Engineer: The target is the sterol-binding protein from Hyphomonas pacifica: MDLAELTAKADSAVEPGGDFTKKVKFDFGDVGKLFIDGAAGKADNSDGDADATIKVTWDDFVKIAQGAMDPTMAFMQGKLKVEGDMSVAMQLQSLMKKFA

The starting antibody Fv, numbered sequentially along each chain, is: VH: QVQLVQSGAEVKKPGASVKVSCKASGYIFTKYILNWVRQATGQGLEWMGGMLPGKGMIGYAQKFQGRVTMTTNTAISTAYMELSSLRSEDTAVYYCVREAFNLWGLKPKEITDPWGQGTLVTVSS VL: QSVLTQPPSASGTPGQRVTISCSGSSSNIRYGFVSWYQQLPGTAPKLLIYSDDNRASGVPDRFSGSKSGTSASLAIGGLQSEDEADYYCAALYFSQQISSVFGGGTRLTVL

Predicted starting complex, target first:
């Protein structure tokens, strides 16, 4: 799975009025960005303003999405960093399941 | 079944250092934050610092910055807190405690998060 | 360094509901994770609530936590004489490194 596939899945999965209403940006470094607007029900690759930015390598993100890496452990080890609203990280579980 | 067992009481003179150990059992030592918290007699709880054992994050309370060092030996599931330049106001019970924290809803099997039994450090001349 | 503010004391009679407040800031309460601890005289503290509103194992459901904005609250329903203890809130938060802070504690008396 590549970033384009992930973005299509995320755009499909996020719906207006759904469970996730925040703006979150995943920053995969050189690979690119995934921007999710939960309220609008959209995802794309823009570098917009978000409630939280999650910085993680693409390879580590794929491991987390596959259940091969514990996201709490990744955060504690500095492999995953959260800037902004920390409560957004607690709300991502349902979205992360859809990326599997 | 989660246990934290601390080293015994210590009596120290002002200016000395103390190193308290905390041996963990019943869980994966490197998976949870371990905190050090102290309590002087009749006083409240005071966070000194915390770390993820191994290569994880570490943080110290500003009040103790420069005097406290926290280390681990992951092979024996043991954490250490060393406090230097002791003063009489450092007389307290020192606790290690496991932190209950969960990103993205992943919960540990055991959410009791016990405190160690405490280590009394007395600083007197 | 920030400190969480709790009332120094609270009281209630058996069967009543008592709440204990905990005031902080955006960096520690709003964007952090709140825990509540019970400390009986002469003992180490015991975890009651973690991550704002989750009860620790073995804690009765008459204990509940909540968080709104920069404040957190512990509620104790069906108050019992054995609930007489000191109660502390704490916040775990992440700025550059691990950070935590305790409230000053609340002594609960059961009348």
């Amino acid at each position: 799975m590549d970033l384009a596939e992930l973005t299509a899945k995320a755009d499909s999965a996020v719906e207006p009025g759904g469970d996730f209403t925040k703006k979150v940006k995943f920053d995969f470094g050189d690979v690119g960005k995934l921007f999710i607007d939960g309220a609008a029900g959209k995802a794309d690759n823009s570098d917009g303003d978000a409630d939280a930015t999650i910085k993680v390598t693409w390879d580590d993100f794929v491991k987390i999405a596959q259940g091969a890496m514990d996201p709490t452990m990744a955060f504690m080890q500095g492999k995953l960093k959260v800037e902004g609203d920390m409560s957004v990280a607690m709300q991502l579980q349902s979205l992360m399941k859809k990326f599997a | 079944q989660v246990q934290l067992v601390q080293s015994g009481a210590e009596v120290k003179k002002p200016g000395a250092s103390v190193k308290v150990s905390c041996k963990a059992s019943g869980y994966i030592f490197t998976k949870y934050i371990l905190n050090w918290v102290r309590q002087a007699t009749g006083q409240g709880l005071e966070w000194m610092g915390g770390m993820l054992p191994g290569k994880g994050m570490i943080g110290y309370a500003q009040k103790f910055q420069g005097r406290v060092t926290m280390t681990t030996n992951t092979a024996i599931s043991t954490a250490y807190m060393e406090l230097s330049s002791l003063r009489s106001e450092d007389t307290a019970v020192y606790y290690c405690v496991r932190e209950a924290f969960n990103l993205w809803g992943l919960k540990p099997k055991e959410i009791t998060d016990p405190w160690g039994q405490g280590t009394l450090v007395t600083v007197s001349s | 360094q920030s400190v969480l503010t709790q009332p120094p004391s609270a009281s209630g009679t058996p069967g009543q509901r008592v709440t204990i407040s905990c005031s902080g800031s955006s960096s520690n309460i709003r964007y952090g994770f709140v825990s509540w601890y019970q400390q009986l005289p002469g003992t180490a503290p015991k975890l009651l609530i973690y991550s704002d509103d989750n009860r620790a194992s073995g804690v009765p459901d008459r204990f509940s936590g909540s968080k709104s904005g920069t404040s957190a609250s512990l509620a104790i329903g069906g108050l019992q004489s054995e609930d007489e203890a000191d109660y502390y809130c704490a916040a775990l938060y992440f700025s550059q490194q691990i950070s935590s802070v305790f409230g000053g504690g609340t002594r609960l008396t059961v009348l």

Analyst: Every structure here, and every gain, loss or lack of change, is computed rather than measured.

Engineer: The first design is VH L103Q + VL Y31H + VL S51E + VL F94H. What do the original residues touch?

Analyst: VH L103, in CDR-H3, rests against target P71, T72, F75 and A89, and its backbone hydrogen-bonds to T72. VL Y31 meets target D85, VL S51 grazes M90, and VL F94 contacts F75. The design ranks lower than the start and has no reliable pose. Polar replacements may suit this greasy surface poorly, though no single mutation can be blamed.

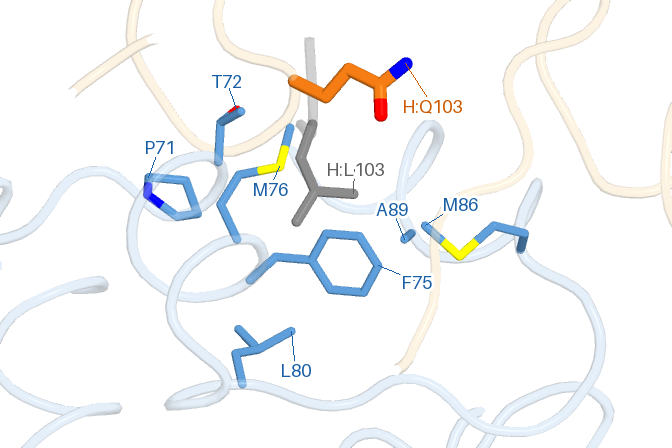
VH L103Q near target P71, T72, F75 and A89, with the old side chain gray, the new one orange and target residues blue. Only one of the repeated predictions is pictured each time, with dashes for its possible hydrogen bonds; the text goes by what most predictions agree on, which may be fewer bonds.

Engineer: What about VH W104Y?

Analyst: This tryptophan nestles among target I54, I64, P71, L80, A89, L92 and M96, and hydrogen-bonds to the A89 backbone. The predicted effect is negative, and the binder's placement becomes uncertain. Tyrosine probably cannot match the indole's combination of broad nonpolar surface and well-placed hydrogen-bond donor.

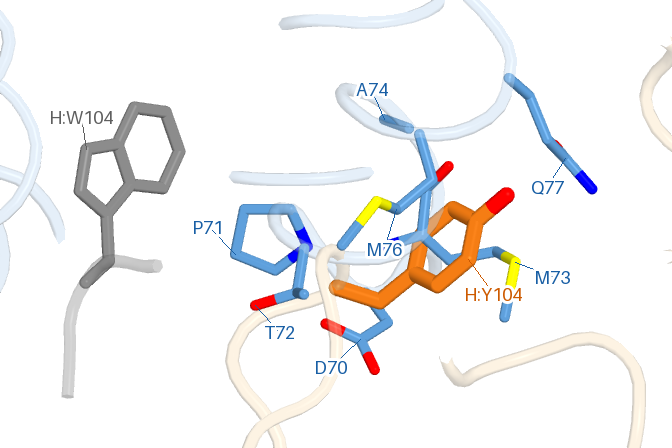
VH W104Y with target P71, T72, M73 and M76.

Engineer: And VH I33P + VL F94P?

Analyst: VH I33 leans on target M76, and VL F94 on target F75. The calculation disfavors the pair and settles on no clear pose. Proline restricts the backbone and removes its amide hydrogen, so either mutation could distort a binding loop.

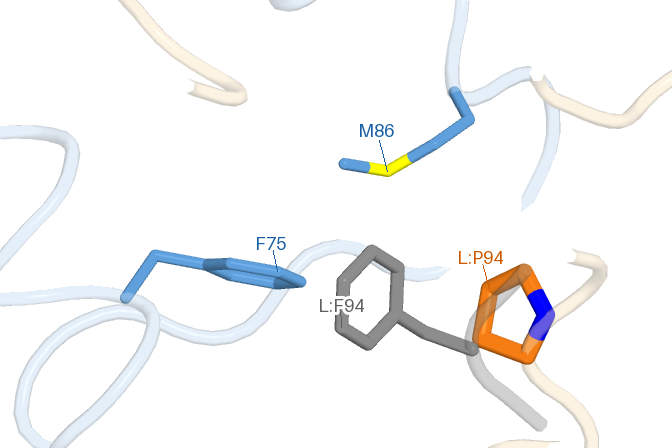
VL F94P with target F75 and M86.

Engineer: How does VL F33E fare?

Analyst: The phenylalanine, in CDR-L1, lies against target M86 and M90. Its replacement is predicted to boost binding, so this becomes the baseline. The glutamate only brushes M90, while VL I98 gains contact with target M76. Removing the ring may let the binder settle differently, but the contacts offer no firm explanation.

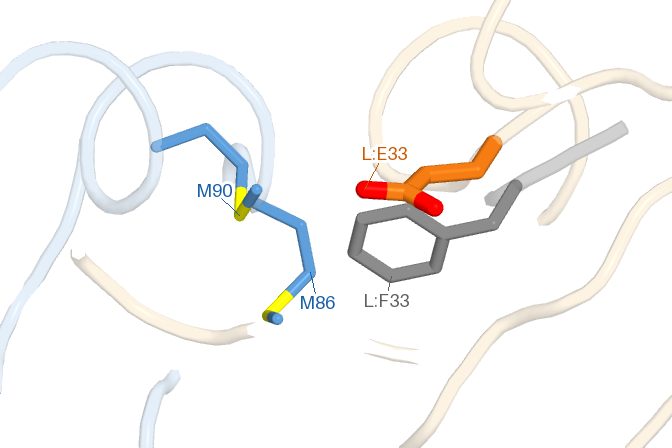
VL F33E beside target M86 and M90.

Engineer: On that baseline, what does VH W104V + VL Y31S do?

Analyst: VH W104 still fills its hydrophobic pocket and bonds to target A89, while VL Y31 touches target D85. This design ranks far lower, without a dependable pose. Valine would leave much of the pocket empty, although losing the tyrosine may also contribute.

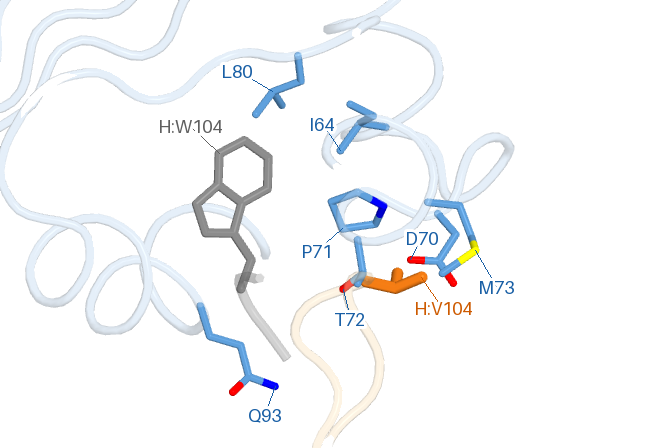
VH W104V with target I64, P71, L80 and Q93.

Engineer: Next is VH E110D.

Analyst: This CDR-H3 glutamate has no consistent contact with the target. The mutation is disfavored by the calculation, and the pose is poorly defined. The charge is unchanged, so the shorter side chain may affect the loop's shape, but contacts cannot tell us.

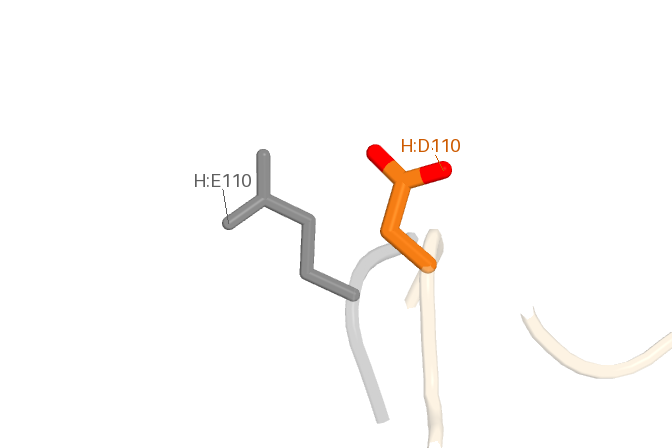
VH E110D, with no target residue close enough to show.

Engineer: What happens with VH F101S + VH W104F?

Analyst: In the baseline, VH F101 contacts target F75 and M86, and VH W104 occupies the pocket. The predicted effect is strongly negative, with no trustworthy placement. Serine gives up an aromatic ring, and phenylalanine is smaller than tryptophan and cannot donate its hydrogen bond. Either loss could matter.

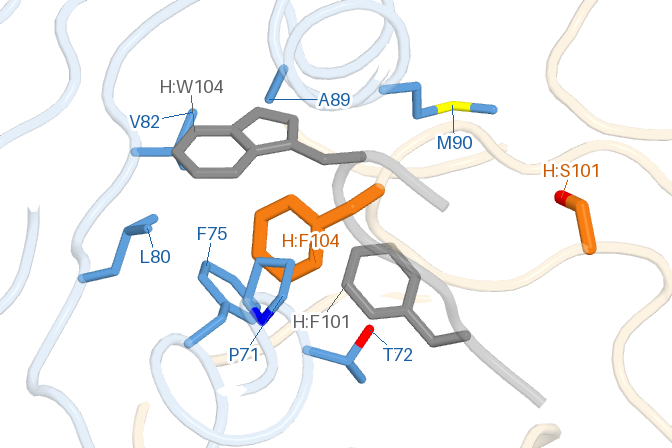
VH F101S + VH W104F with target P71, F75, L80 and A89.

Engineer: And VH G56R + VL F94Y?

Analyst: VH G56, in CDR-H2, just reaches target M76, while VL F94 sits against target F75 and M76. Together the mutations are predicted to diminish binding sharply, and the binding mode is unresolved. Arginine may crowd a turn suited to glycine, or the added hydroxyl may sit badly among nonpolar neighbors.

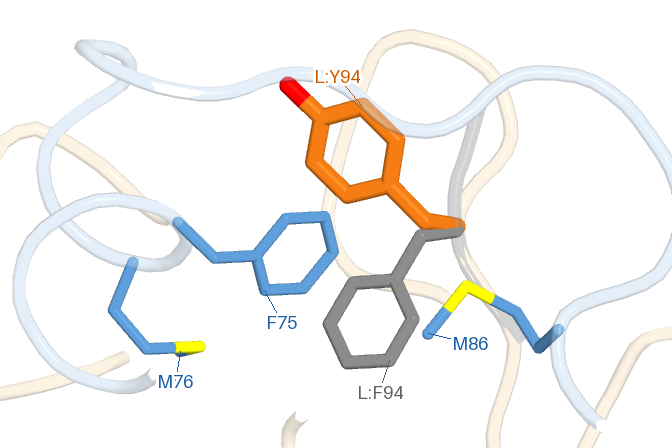
VL F94Y with target F75, M76 and M86.

Engineer: Where does VH K31E + VH E99Q land?

Analyst: VH K31 skims target M73, and VH E99 makes no lasting target contact. The design ranks higher and becomes the baseline. VH E31 now rests against M73 and hydrogen-bonds to target Q77, while VH Q99 stays out of contact.

The pose also shifts. VH K55 meets target F75 and bonds to its backbone, and the VH F101 backbone bonds to target T72, while VH I33 and VH M57 let go of target M76. The new hydrogen bonds plausibly help, but neither mutation can be credited alone.

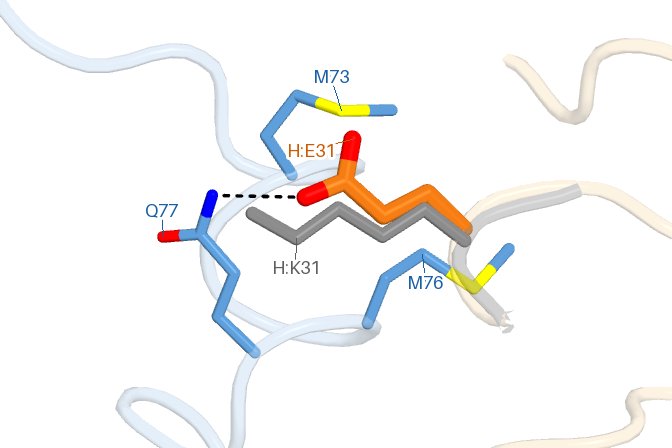
VH K31E with target M73, M76 and Q77.

Engineer: What about VH G105I + VH K107R?

Analyst: VH G105 lightly touches target Q93 and K97, and VH K107 has no stable partner on the target. The calculation strongly disfavors this pair and yields no convincing pose. In this baseline, the loop may struggle to accommodate a branched residue right after VH W104.

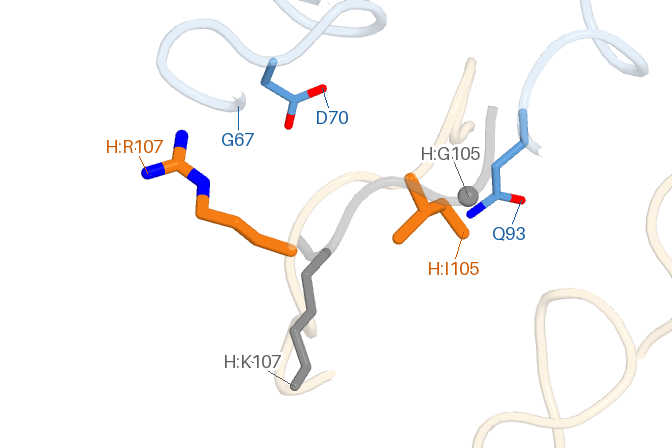
VH G105I + VH K107R with target G67, D70 and Q93.

Engineer: How about VL Y31L alone?

Analyst: The tyrosine now lies against target Q91. The predicted effect is negative. Leucine hardly reaches Q91, VH W104 loses target Q93, and VH K55 leaves target F75 to bond with the M76 backbone. The tyrosine's longer, flatter side chain probably helps support this edge of the interface.

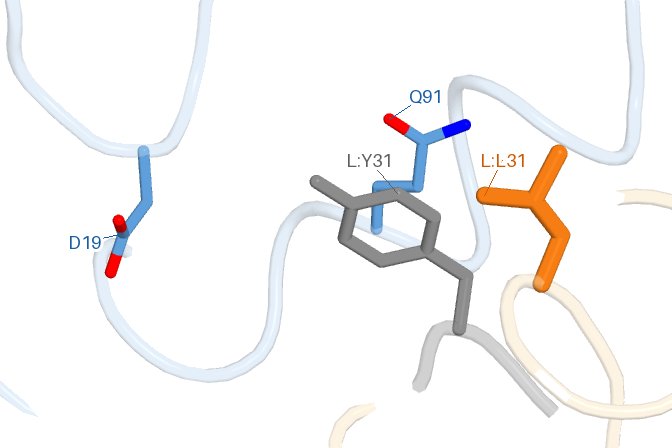
VL Y31L with target D19 and Q91.

Engineer: And VH I111V?

Analyst: The isoleucine has no persistent target contact. Trimming it is predicted to diminish binding. Valine makes no steady contact either, yet VH K55 again trades target F75 for the M76 backbone. VH F101 loses its bond to target T72, although VH L103 gains target F75 and A89. This suggests an indirect effect through the shape of CDR-H3.

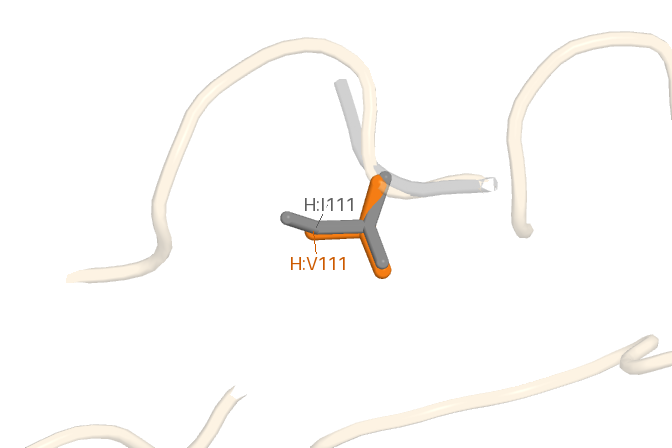
VH I111V, with no target residue within drawing distance.

Engineer: What does VH P53I + VH G105I + VH K107R + VH D113N do?

Analyst: Of the original residues, only VH G105 has any regular target contact, glancing off Q93 and K97. The combination ranks far higher and is carried forward as the baseline. The VH I105 backbone hydrogen-bonds to target Q93, VH R107 grazes target Q66 and G67, and VH L103 gains target L80. Meanwhile, VH F101 loses target M76 and its T72 bond, and VH L103 loses its nonpolar contact with T72.

VH I53 and VH N113 stay clear of the target. Yet VH G105I + VH K107R is strongly disfavored without them, so one or both may reshape the loops to accommodate that pair.

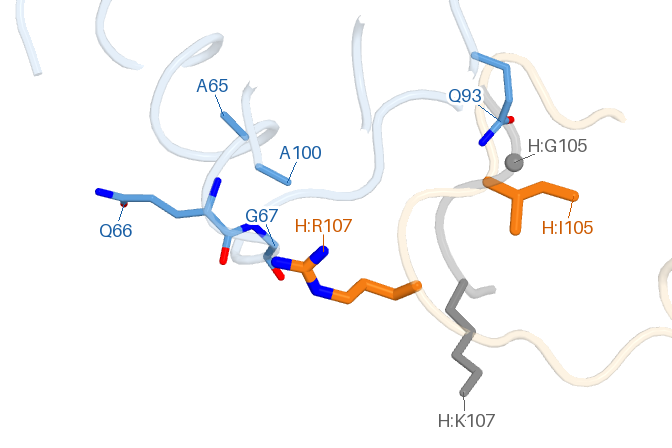
VH G105I + VH K107R with target Q66, G67 and Q93.

Engineer: Next comes VH T30L + VH L52I + VH L103P + VH I105E.

Analyst: VH T30 brushes target M76, and VH L52 presses against it. VH L103 contacts target P71, L80 and A89, with a backbone bond to T72, while VH I105 bonds to target Q93. The predicted effect is heavily negative, leaving the pose in doubt. Proline could disrupt the backbone bond to T72, though the other mutations may share responsibility.

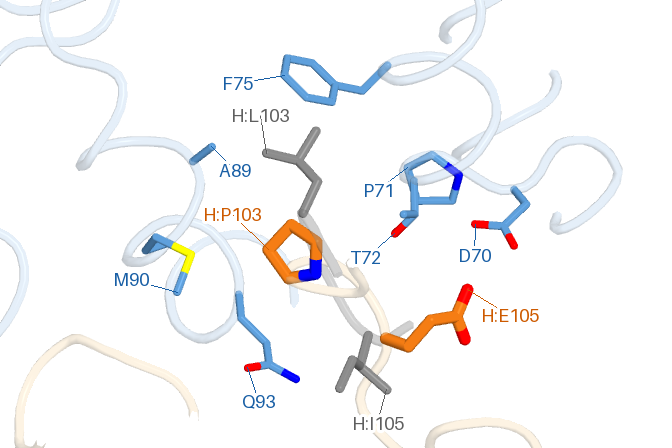
VH L103P + VH I105E with target P71, T72, A89 and Q93.

Engineer: What about restoring starting residues with VH E31K + VH I105G + VH R107K + VL E33F?

Analyst: In the baseline, VH E31 contacts target M73, VH I105 bonds to Q93, VH R107 skims Q66 and G67, and VL E33 contacts M90. The reversion ranks much lower. The M73 and M90 contacts survive, as does the Q93 bond, which therefore does not require isoleucine. VH K107 grazes Q93, and VH W104 gains target I64.

However, VH L103 loses target L80, and VH L106 loses target M96 and K97. As a group, the replaced residues seem to help seat those leucines.

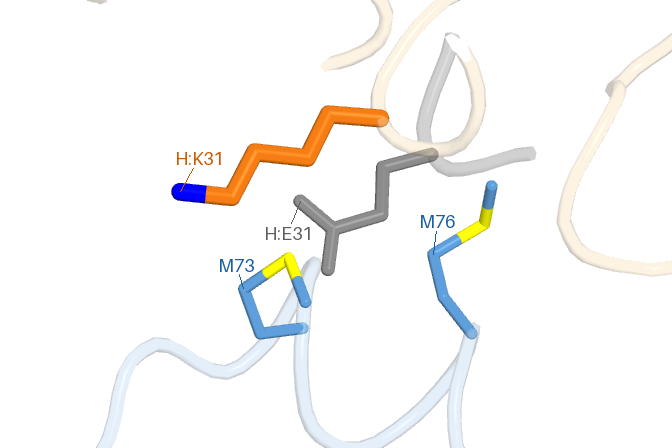
VH E31K with target M73 and M76.

Engineer: And VL Y31G + VL F94N?

Analyst: VL Y31 rests against target Q91, and VL F94 against target M86 and M90. The calculation disfavors this design by a wide margin and cannot place it reliably. Removing both rings probably strips away much of the light chain's hold on that helix.

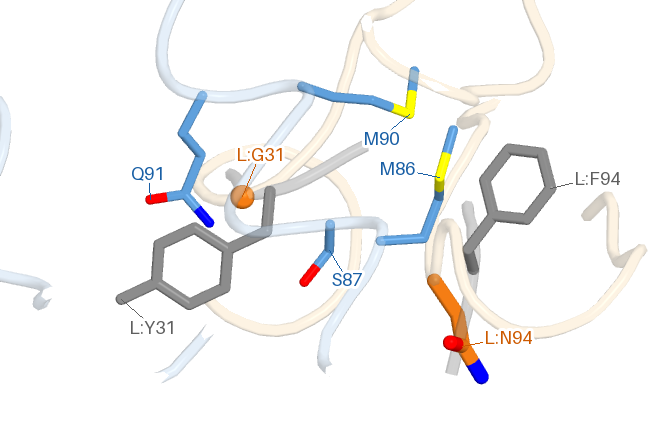
VL Y31G + VL F94N with target M86, M90 and Q91.

Engineer: Which design is best overall?

Analyst: It carries VH K31E + VH P53I + VH E99Q + VH G105I + VH K107R + VH D113N + VL F33E. It ranks far above the start, with a confidently predicted interface: VH: QVQLVQSGAEVKKPGASVKVSCKASGYIFTEYILNWVRQATGQGLEWMGGMLIGKGMIGYAQKFQGRVTMTTNTAISTAYMELSSLRSEDTAVYYCVRQAFNLWILRPKEITNPWGQGTLVTVSS VL: QSVLTQPPSASGTPGQRVTISCSGSSSNIRYGEVSWYQQLPGTAPKLLIYSDDNRASGVPDRFSGSKSGTSASLAIGGLQSEDEADYYCAALYFSQQISSVFGGGTRLTVL

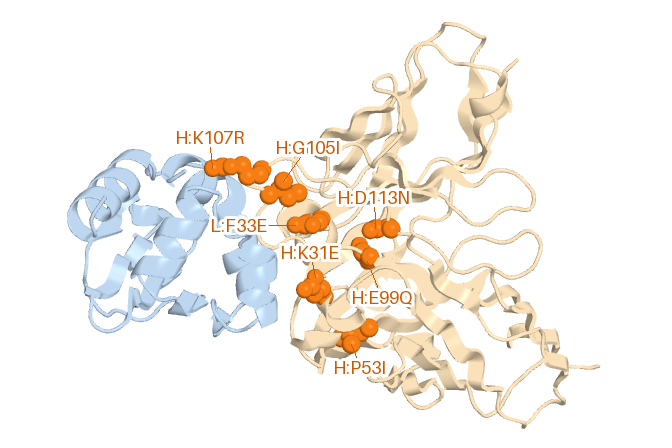
The final complex, with the target pale blue, the binder pale orange and side chains that differ from the start as orange spheres.

Engineer: What does this target want from a binder?

Analyst: The predictions favor a hydrophobic CDR-H3 against a largely helical, methionine-rich surface. Tryptophan at VH 104 reaches target I54, P71, L80, M90, L92 and M96 and bonds to the A89 backbone. Phenylalanine at VH 101 and leucines at VH 103 and VH 106 extend that nonpolar patch. VH L52 covers target M76, and aromatic VL Y31 and VL F94 meet target Q91, M86 and M90.

Polar contacts complete the modelled interface: VH K55 to the target F75 backbone, the VH 103 and VH 105 backbones to target T72 and Q93, and a salt bridge from VH K109 to target D70. Glutamate is favored over phenylalanine at VL 33.

The calculations argue against shrinking VH W104 or VL Y31, and against combinations that put proline or polar residues at VH 103 or VL 94. Even conservative trims away from the target, at VH 110 and VH 111, rank lower, and mutations to the loops are best judged in combination, since a pair disfavored alone can belong to a favored design.